Side-chain swaps in a minibinder against a bacterial DsrE/DsrF-like family protein

The starting design is a 68-residue minibinder with three helices: GDEESLRKYTAEELWEQFFSLRRRRLRVKKELKANPNGDPEIRAALKRRIRVLQRLMRAYLREIRKKQ

Its target is a bacterial DsrE/DsrF-like family protein: MKKFLVVPLMMMMYTGYAQTTDAQLRQNREYTGAVAKQKQYHAIYQLDKNDPKVIQKAIRNINNALNDPRLKGKLQIELVAFSAGTDAYLKGNEYEEALKALVGRGVIVAQCQNTLEERKIPKEQLYDFIALVPSGNGELIIRQAEGWSVVKP

Predicted complex (target, then binder):
Amino acid sequence: MKKFLVVPLMMMMYTGYAQTTDAQLRQNREYTGAVAKQKQYHAIYQLDKNDPKVIQKAIRNINNALNDPRLKGKLQIELVAFSAGTDAYLKGNEYEEALKALVGRGVIVAQCQNTLEERKIPKEQLYDFIALVPSGNGELIIRQAEGWSVVKP
Amino acid sequence: GDEESLRKYTAEELWEQFFSLRRRRLRVKKELKANPNGDPEIRAALKRRIRVLQRLMRAYLREIRKKQ
Repeated sequence: MKKFLVVPLMMMMYTGYAQTTDAQLRQNREYTGAVAKQKQYHAIYQLDKNDPKVIQKAIRNINNALNDPRLKGKLQIELVAFSAGTDAYLKGNEYEEALKALVGRGVIVAQCQNTLEERKIPKEQLYDFIALVPSGNGELIIRQAEGWSVVKP
Repeated sequence: GDEESLRKYTAEELWEQFFSLRRRRLRVKKELKANPNGDPEIRAALKRRIRVLQRLMRAYLREIRKKQ
């Protein structure tokens, strides 16, 4: 009669958490990120919230992407604001110098015109360097069709 | 400033924006007062923000007066 080696079900239940091997964990730790093989990369970031933490995070994340050694010198970014995110672009708020610095790095900072009309905000309330686009959602659609990555920070 | 873009709004709409500007200015003034010995460059930036908001508020008041 053949003896079947029965692996205890208890062993499978307990080793289910320990079935991840040291080699698998080491292989994962050795991953260093995707290789940027293209000549140019493009991203459009959408800003639709007025929470200062969200606005500051968007600016920080854009600067981090521009500083990524794999993308340095070949990344074009647009930051488009609409809905409540328009507040980041209004005069008297704390973001003017950070946004100017982004423009100095080649970032397009753009405002949805439809939001200004809906919220009854005259355009001179925006920082003077803010670009205007007819619609924020239209900008996202056009950029995505052009192969831009669409990011929500 | 450019009052042409303000002319298309009603006095009620302009008042809403005026009080929004005033609330922003009050927040900046509160921050400036809370840091009397703060970094001089940070304090100067706060004062510039106040001046910008006051200029805008005056432009809104001028246009509101034309409509009343």

The binder sits across two stretches of the target. Binder residues Ser5, Leu6, Tyr9, Glu13, Gln17 and Tyr60 meet the stretch from target Arg119 to Gln125. Binder residues Arg49, Val52, Leu53 and Leu56, on helix 3, lie against the loop from target Leu90 to Glu94. The binder's Arg24, on helix 2, bridges the two.

All structures and effects on binding here are computed, not measured. Each candidate is built on and compared with the template, the best design so far. Residues belong to the binder unless marked as the target's.

Candidate 1. Q: Could you tell me whether lysine in place of Ser5 and glutamate in place of Arg55 improve predicted affinity? A: No, predicted affinity drops. Ser5, on helix 1, hydrogen-bonds to target Glu124, while Arg55, on helix 3, has no steady target partner. The candidate cannot be placed reliably, so contacts do not explain the drop.

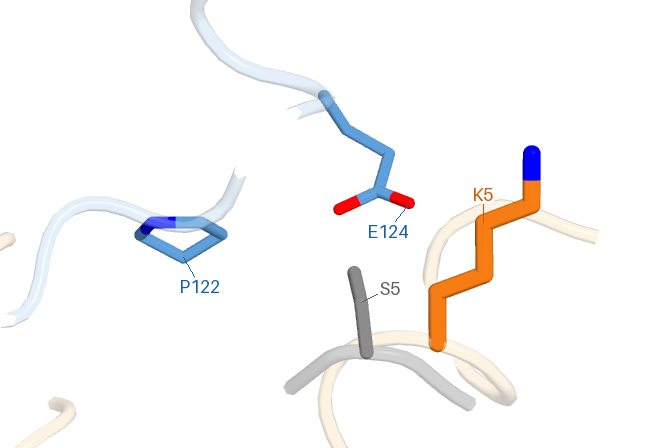
Lysine in place of Ser5 near target Pro122 and Glu124, with the old side chain gray, the new one orange and target residues blue. These views use one predicted model apiece and draw its polar contacts as dashes; a bond that most other predictions lack is treated as absent in the text.

Candidate 2. Q: If we introduce aspartate in place of Val52, should we expect the binder to improve? A: No, expect a decline. Val52 rests against target Lys91, and with aspartate the binding arrangement becomes uncertain. This particular template may depend on that nonpolar contact.

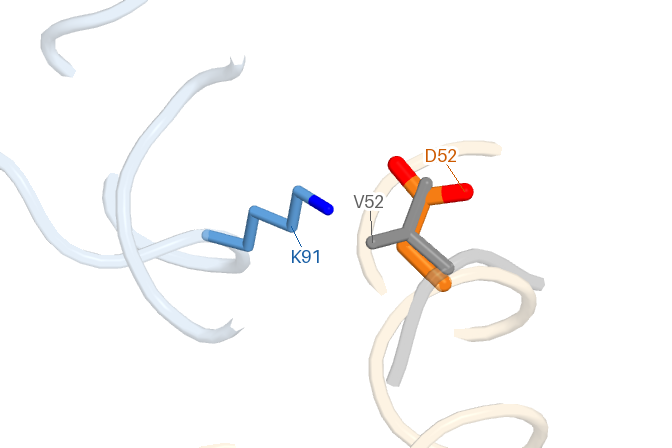
Aspartate in place of Val52, beside target Lys91.

Candidate 3. Q: Do glutamine in place of Lys8, phenylalanine in place of Glu13 and methionine in place of Leu56 improve modelled binding, or are they a liability? A: Neither; they are predicted to be neutral. Position 8 stays off the interface, Phe13 keeps contact with target Lys120 and adds target Pro122, and Met56 meets target Lys91 as leucine does. Gains and losses elsewhere may cancel, and the template stays.

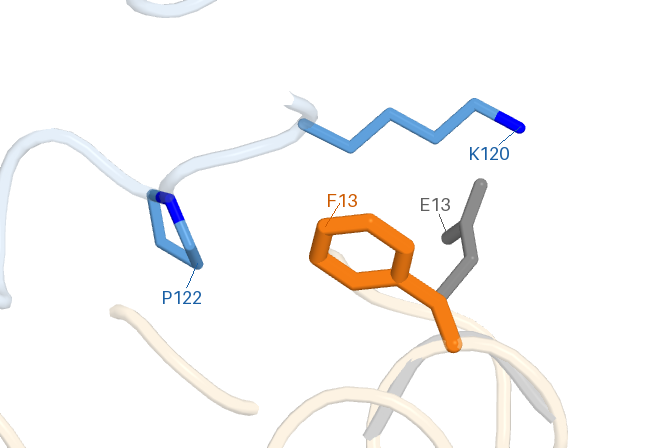
Phenylalanine in place of Glu13 near target Lys120 and Pro122, with the old binder laid onto the new pose.

Candidate 4. Q: Determine whether predicted binding rises with glutamate in place of both Arg24 and Val52. A: No, it falls sharply, and no dependable complex emerges. Arg24 lies against target Leu90 and hydrogen-bonds to the target's Lys91 backbone and Gln125. Glutamate is shorter and cannot donate hydrogen bonds, a likely cause, though Val52's contact with target Lys91 is also at stake.

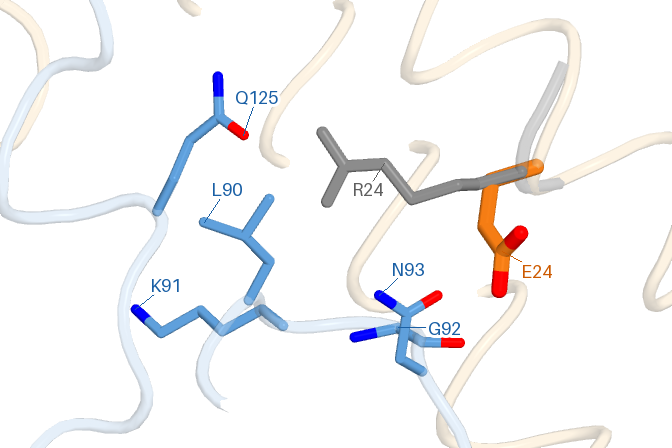
Glutamate in place of Arg24, overlaid on the template's pose near target Leu90, Lys91 and Gln125.

Candidate 5. Q: Are isoleucine in place of Gln17, glutamate in place of Arg24 and phenylalanine in place of Tyr60 expected to enhance or reduce affinity? A: They are expected to reduce it greatly. All three original side chains hydrogen-bond to target Gln125, and no replacement can donate such a bond. That shared loss may be why the candidate finds no clear seat.

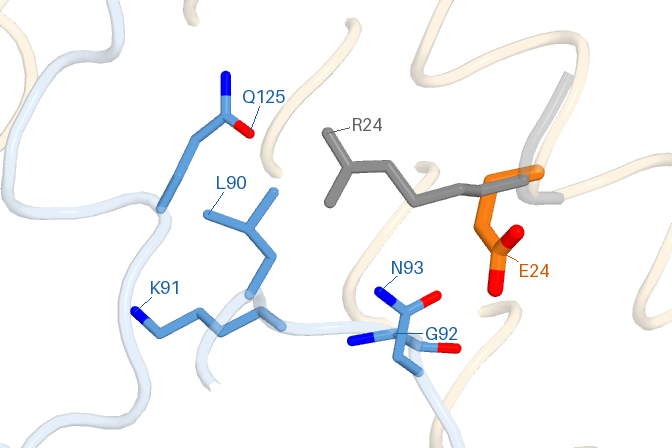
Glutamate in place of Arg24, overlaid on the template's pose beside target Leu90 to Asn93 and Gln125.

Candidate 6. Q: Could you tell me whether isoleucine in place of Leu21, asparagine in place of Val28 and lysine in place of Arg48 improve predicted affinity? A: Yes, predicted affinity improves, and this becomes the template. On helix 2, Ile21 settles against target Gln125, which leucine only grazes, and Asn28 turns a glancing contact with target Gly92 into a backbone hydrogen bond. Arg27 also gains a hydrogen bond to target Asn93. These gains plausibly outweigh Lys48's approach to the like-charged target Lys100 and Arg49's lost salt bridge with target Glu94, though no single swap can be credited.

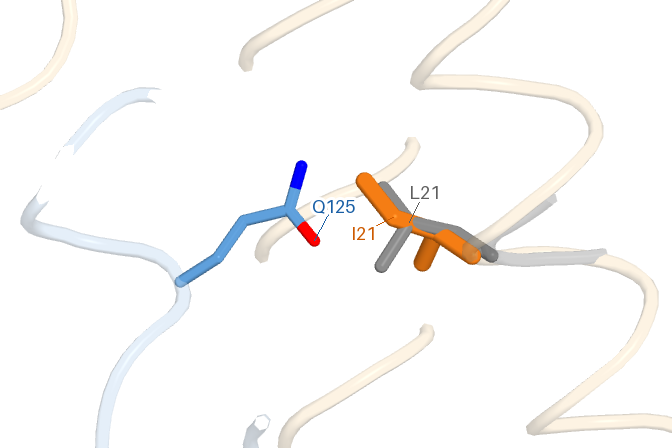
Isoleucine in place of Leu21, beside target Gln125.

Candidate 7. Q: If we introduce valine in place of Gln17, proline in place of Arg27 and tryptophan in place of Tyr60, should we expect improvement? A: No, expect a decline. Val17 and Trp60 both touch target Pro122 and Gln125, but the hydrogen bonds from all three positions vanish, as does Asn28's. Packing seems a poor substitute here, and proline may also distort helix 2.

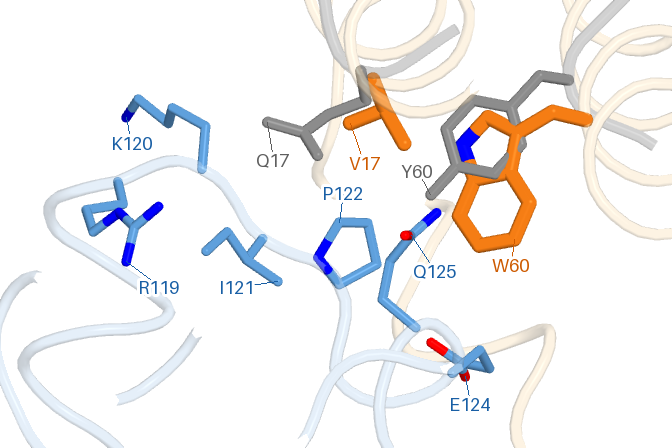
Valine in place of Gln17 and tryptophan in place of Tyr60, near target Arg119 to Pro122, Glu124 and Gln125.

Candidate 8. Q: Do valine in place of Ile21, phenylalanine in place of Leu53 and tryptophan in place of Tyr60 improve modelled binding, or are they a liability? A: They are a large predicted liability, leaving the complex poorly defined. Valine may fall short of target Gln125, phenylalanine may crowd target Gly92 where leucine fits, and tryptophan lacks the hydroxyl that tyrosine offers target Gln125.

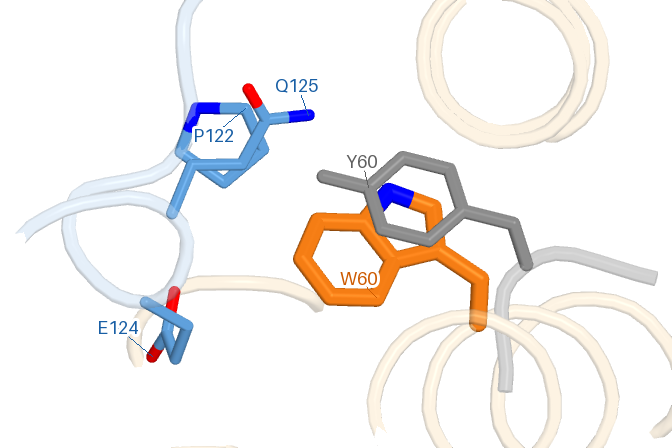
Tryptophan in place of Tyr60, near target Pro122, Glu124 and Gln125.

Candidate 9. Q: Determine whether predicted binding rises with aspartate in place of Asn28 and alanine in place of Tyr60. A: No, it falls steeply, with no trustworthy placement. Aspartate cannot donate a hydrogen bond to the backbone of target Gly92, and alanine removes the side chain that reaches target Pro122 and Gln125. Either loss could be responsible.

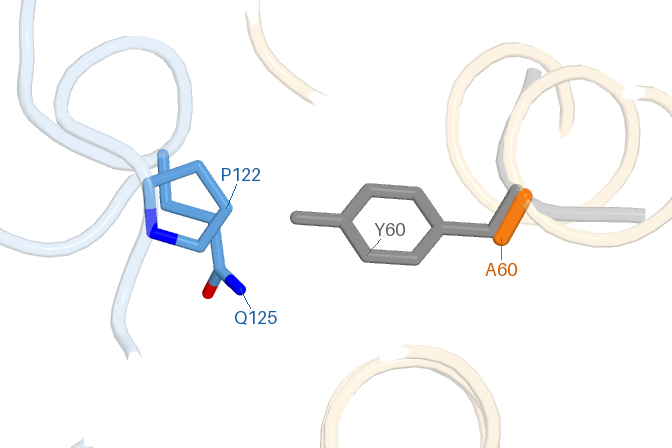
Alanine in place of Tyr60, overlaid on the template's pose near target Pro122 and Gln125.

Candidate 10. Q: Is tryptophan in place of Ser5 expected to enhance or reduce affinity? A: It is expected to enhance it, and Trp5 joins the template. Serine's hydrogen bond to target Glu124 gives way to a broad ring lying against target Pro122 and Glu124. Aromatic faces pair well with proline, which probably outweighs the contacts that Leu6 and Gln17 lose nearby.

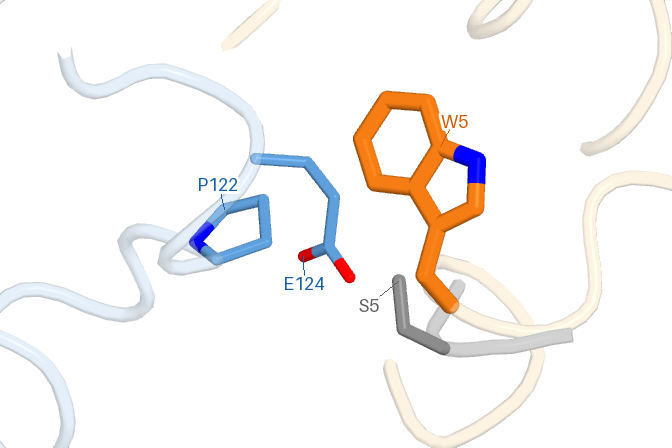
Tryptophan in place of Ser5, beside target Pro122 and Glu124.

Candidate 11. Q: Could you tell me whether methionine in place of both Leu6 and Tyr9, with tyrosine in place of Leu53, improves predicted affinity? A: No, predicted affinity drops heavily, and the binder's position becomes unclear. Leu6 now only brushes target Pro122, so likelier causes are losing Tyr9's ring, which reaches from a loop to target Lys120 and Pro122, or adding bulk against target Gly92.

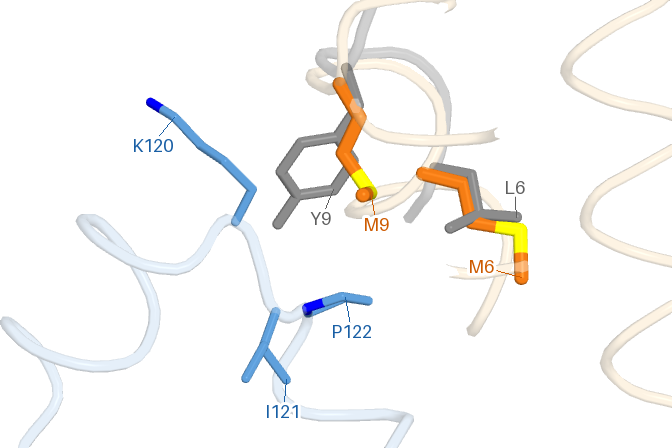
Methionine in place of Tyr9 and Leu6, overlaid on the template's pose near target Lys120, Ile121 and Pro122.

Candidate 12. Q: If we introduce aspartate in place of Val52 on the current template, should we expect improvement? A: No, expect no meaningful change, so valine stays. Asp52 gives up the contact with target Lys91, while Lys48 no longer sits near target Lys100. The same swap hurts in candidate 2, which suggests that the intervening swaps make this contact dispensable.

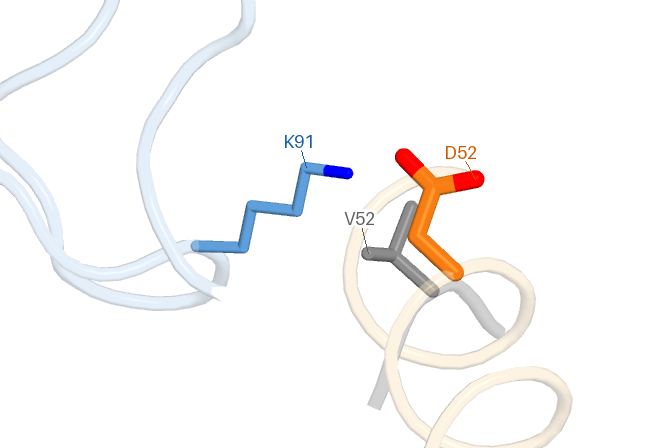
Aspartate in place of Val52, near target Lys91.

Candidate 13. Q: Does alanine in place of Lys33 improve modelled binding, or is it a liability? A: Neither; it is predicted to be neutral and is not kept. Neither side chain steadily engages the target from this spot on helix 2, which probably explains the indifference.

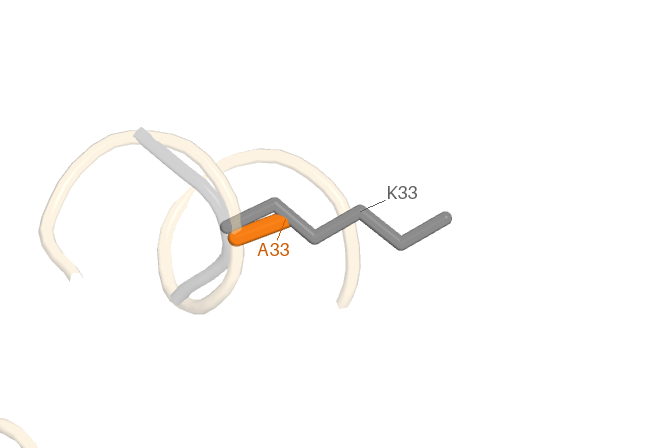
Alanine in place of Lys33, with no target residue close enough to draw.

Candidate 14. Q: Determine whether predicted binding rises with tyrosine in place of Glu13 and phenylalanine in place of Arg24. A: No, it falls a long way, and no convincing complex forms. The swaps remove Glu13's salt bridge with target Lys120 and Arg24's bridging hydrogen bonds. Candidate 3 tolerates an aromatic at position 13, so Arg24 is the stronger suspect.

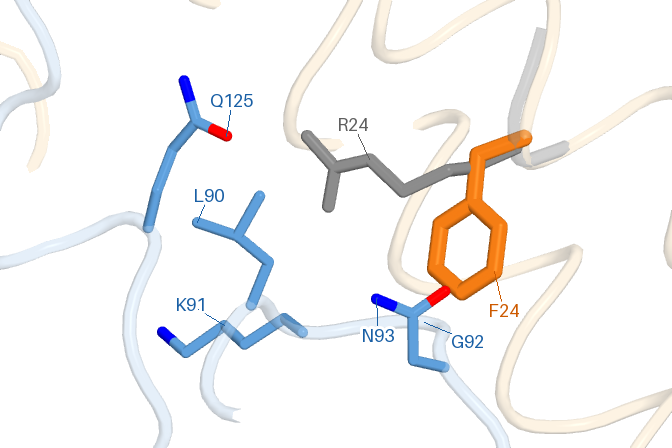
Phenylalanine in place of Arg24, overlaid on the template's pose near target Leu90, Lys91 and Gln125.

Candidate 15. Q: Are lysine in place of Leu6, valine in place of Ile21 and glutamine in place of Arg24 expected to enhance or reduce affinity? A: They are expected to reduce it severely, leaving the fit unresolved. Glutamine may be too short to span target Lys91 and Gln125, valine offers the latter less surface, and lysine puts a charge near target Pro122. Their effects cannot be separated.

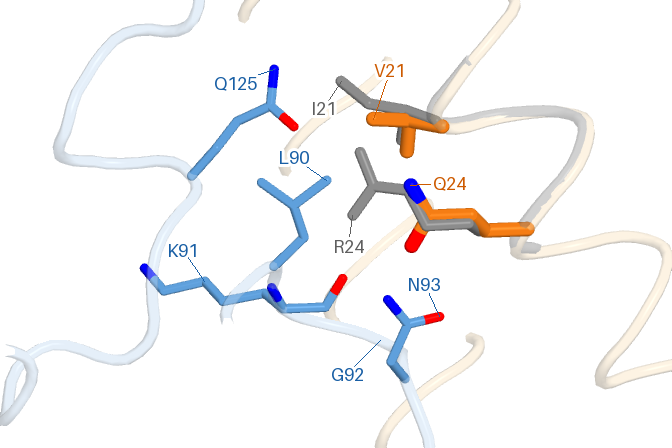
Glutamine in place of Arg24 and valine in place of Ile21, overlaid on the template's pose near target Leu90, Lys91 and Gln125.

Candidate 16. Q: Could you tell me whether arginine in place of Lys30 and glycine in place of Arg49 improve predicted affinity? A: Yes, predicted affinity improves, and both swaps enter the template. Position 30, on helix 2, has no steady target contact either way. Arg49 lies along target Gly92 to Glu94, whereas glycine merely skims target Gly92. The binder shifts, forming salt bridges from Glu16 to target Lys120 and from Arg27 to target Glu94, while Tyr9 and Glu13 release target Lys120. Removing a long side chain may permit this reseating, though neither swap is tested alone.

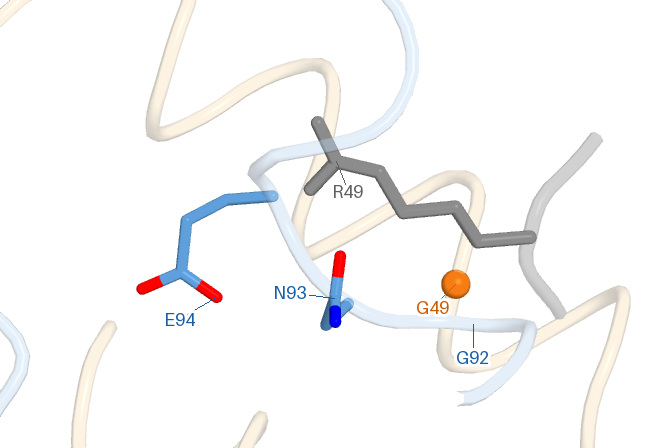
Glycine in place of Arg49, beside target Gly92, Asn93 and Glu94.

Candidate 17. Q: If we introduce arginine in place of Ala45, should we expect improvement? A: No, expect a decline. Both side chains touch target Glu94 from helix 3, but arginine forms no salt bridge with it. The binder shifts and, despite regaining some earlier contacts, loses the Glu16 and Arg27 salt bridges. The added bulk probably disturbs the seating.

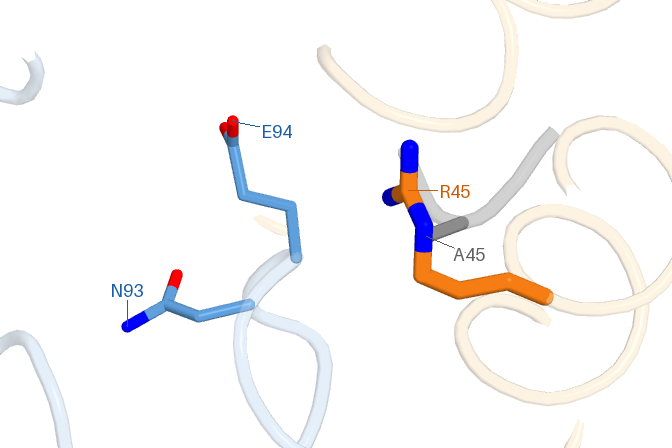
Arginine in place of Ala45, near target Asn93 and Glu94.

The best design overall is candidate 16, predicted to bind far better than the start: GDEEWLRKYTAEELWEQFFSIRRRRLRNKRELKANPNGDPEIRAALKKGIRVLQRLMRAYLREIRKKQ

It carries Trp5, Ile21, Asn28, Arg30, Lys48 and Gly49, and its interface is modelled with confidence.

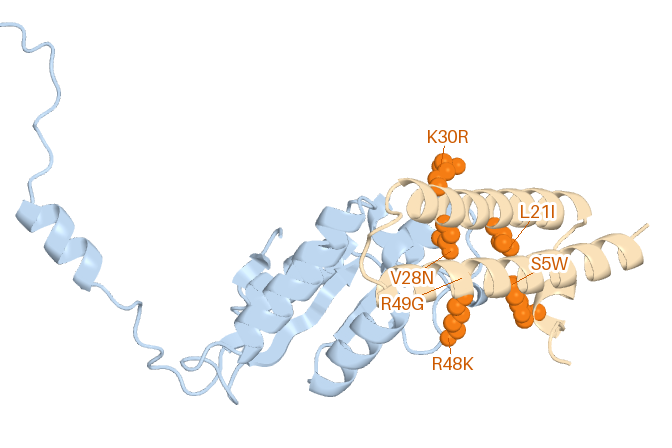
The final complex, with the target pale blue, the binder pale orange and side chains that differ from the start as orange spheres.

Against this target, the predictions favor a polar core on helix 2. Arg24 links the target's Lys91 backbone to its Gln125, and every candidate replacing it fares far worse, though always alongside other swaps. Ile21 and the hydroxyl of Tyr60 also hold target Gln125, while Asn28 supplies a hydrogen bond to the backbone of target Gly92. Around target Pro122, the favored design places the aromatic Trp5 and Tyr9 along with Gln17. Complementary charges flank the core, with Glu16 at target Lys120 and Arg27 at target Glu94.

On helix 3, the predictions favor small residues at 45 and 49 and aliphatic ones at 42, 46 and 53, facing the target loop. They argue against arginine at 45 and, on the evidence of combined swaps only, against aromatics at 53, proline at 27, and removing the hydrogen-bond donors at 24, 28 and 60.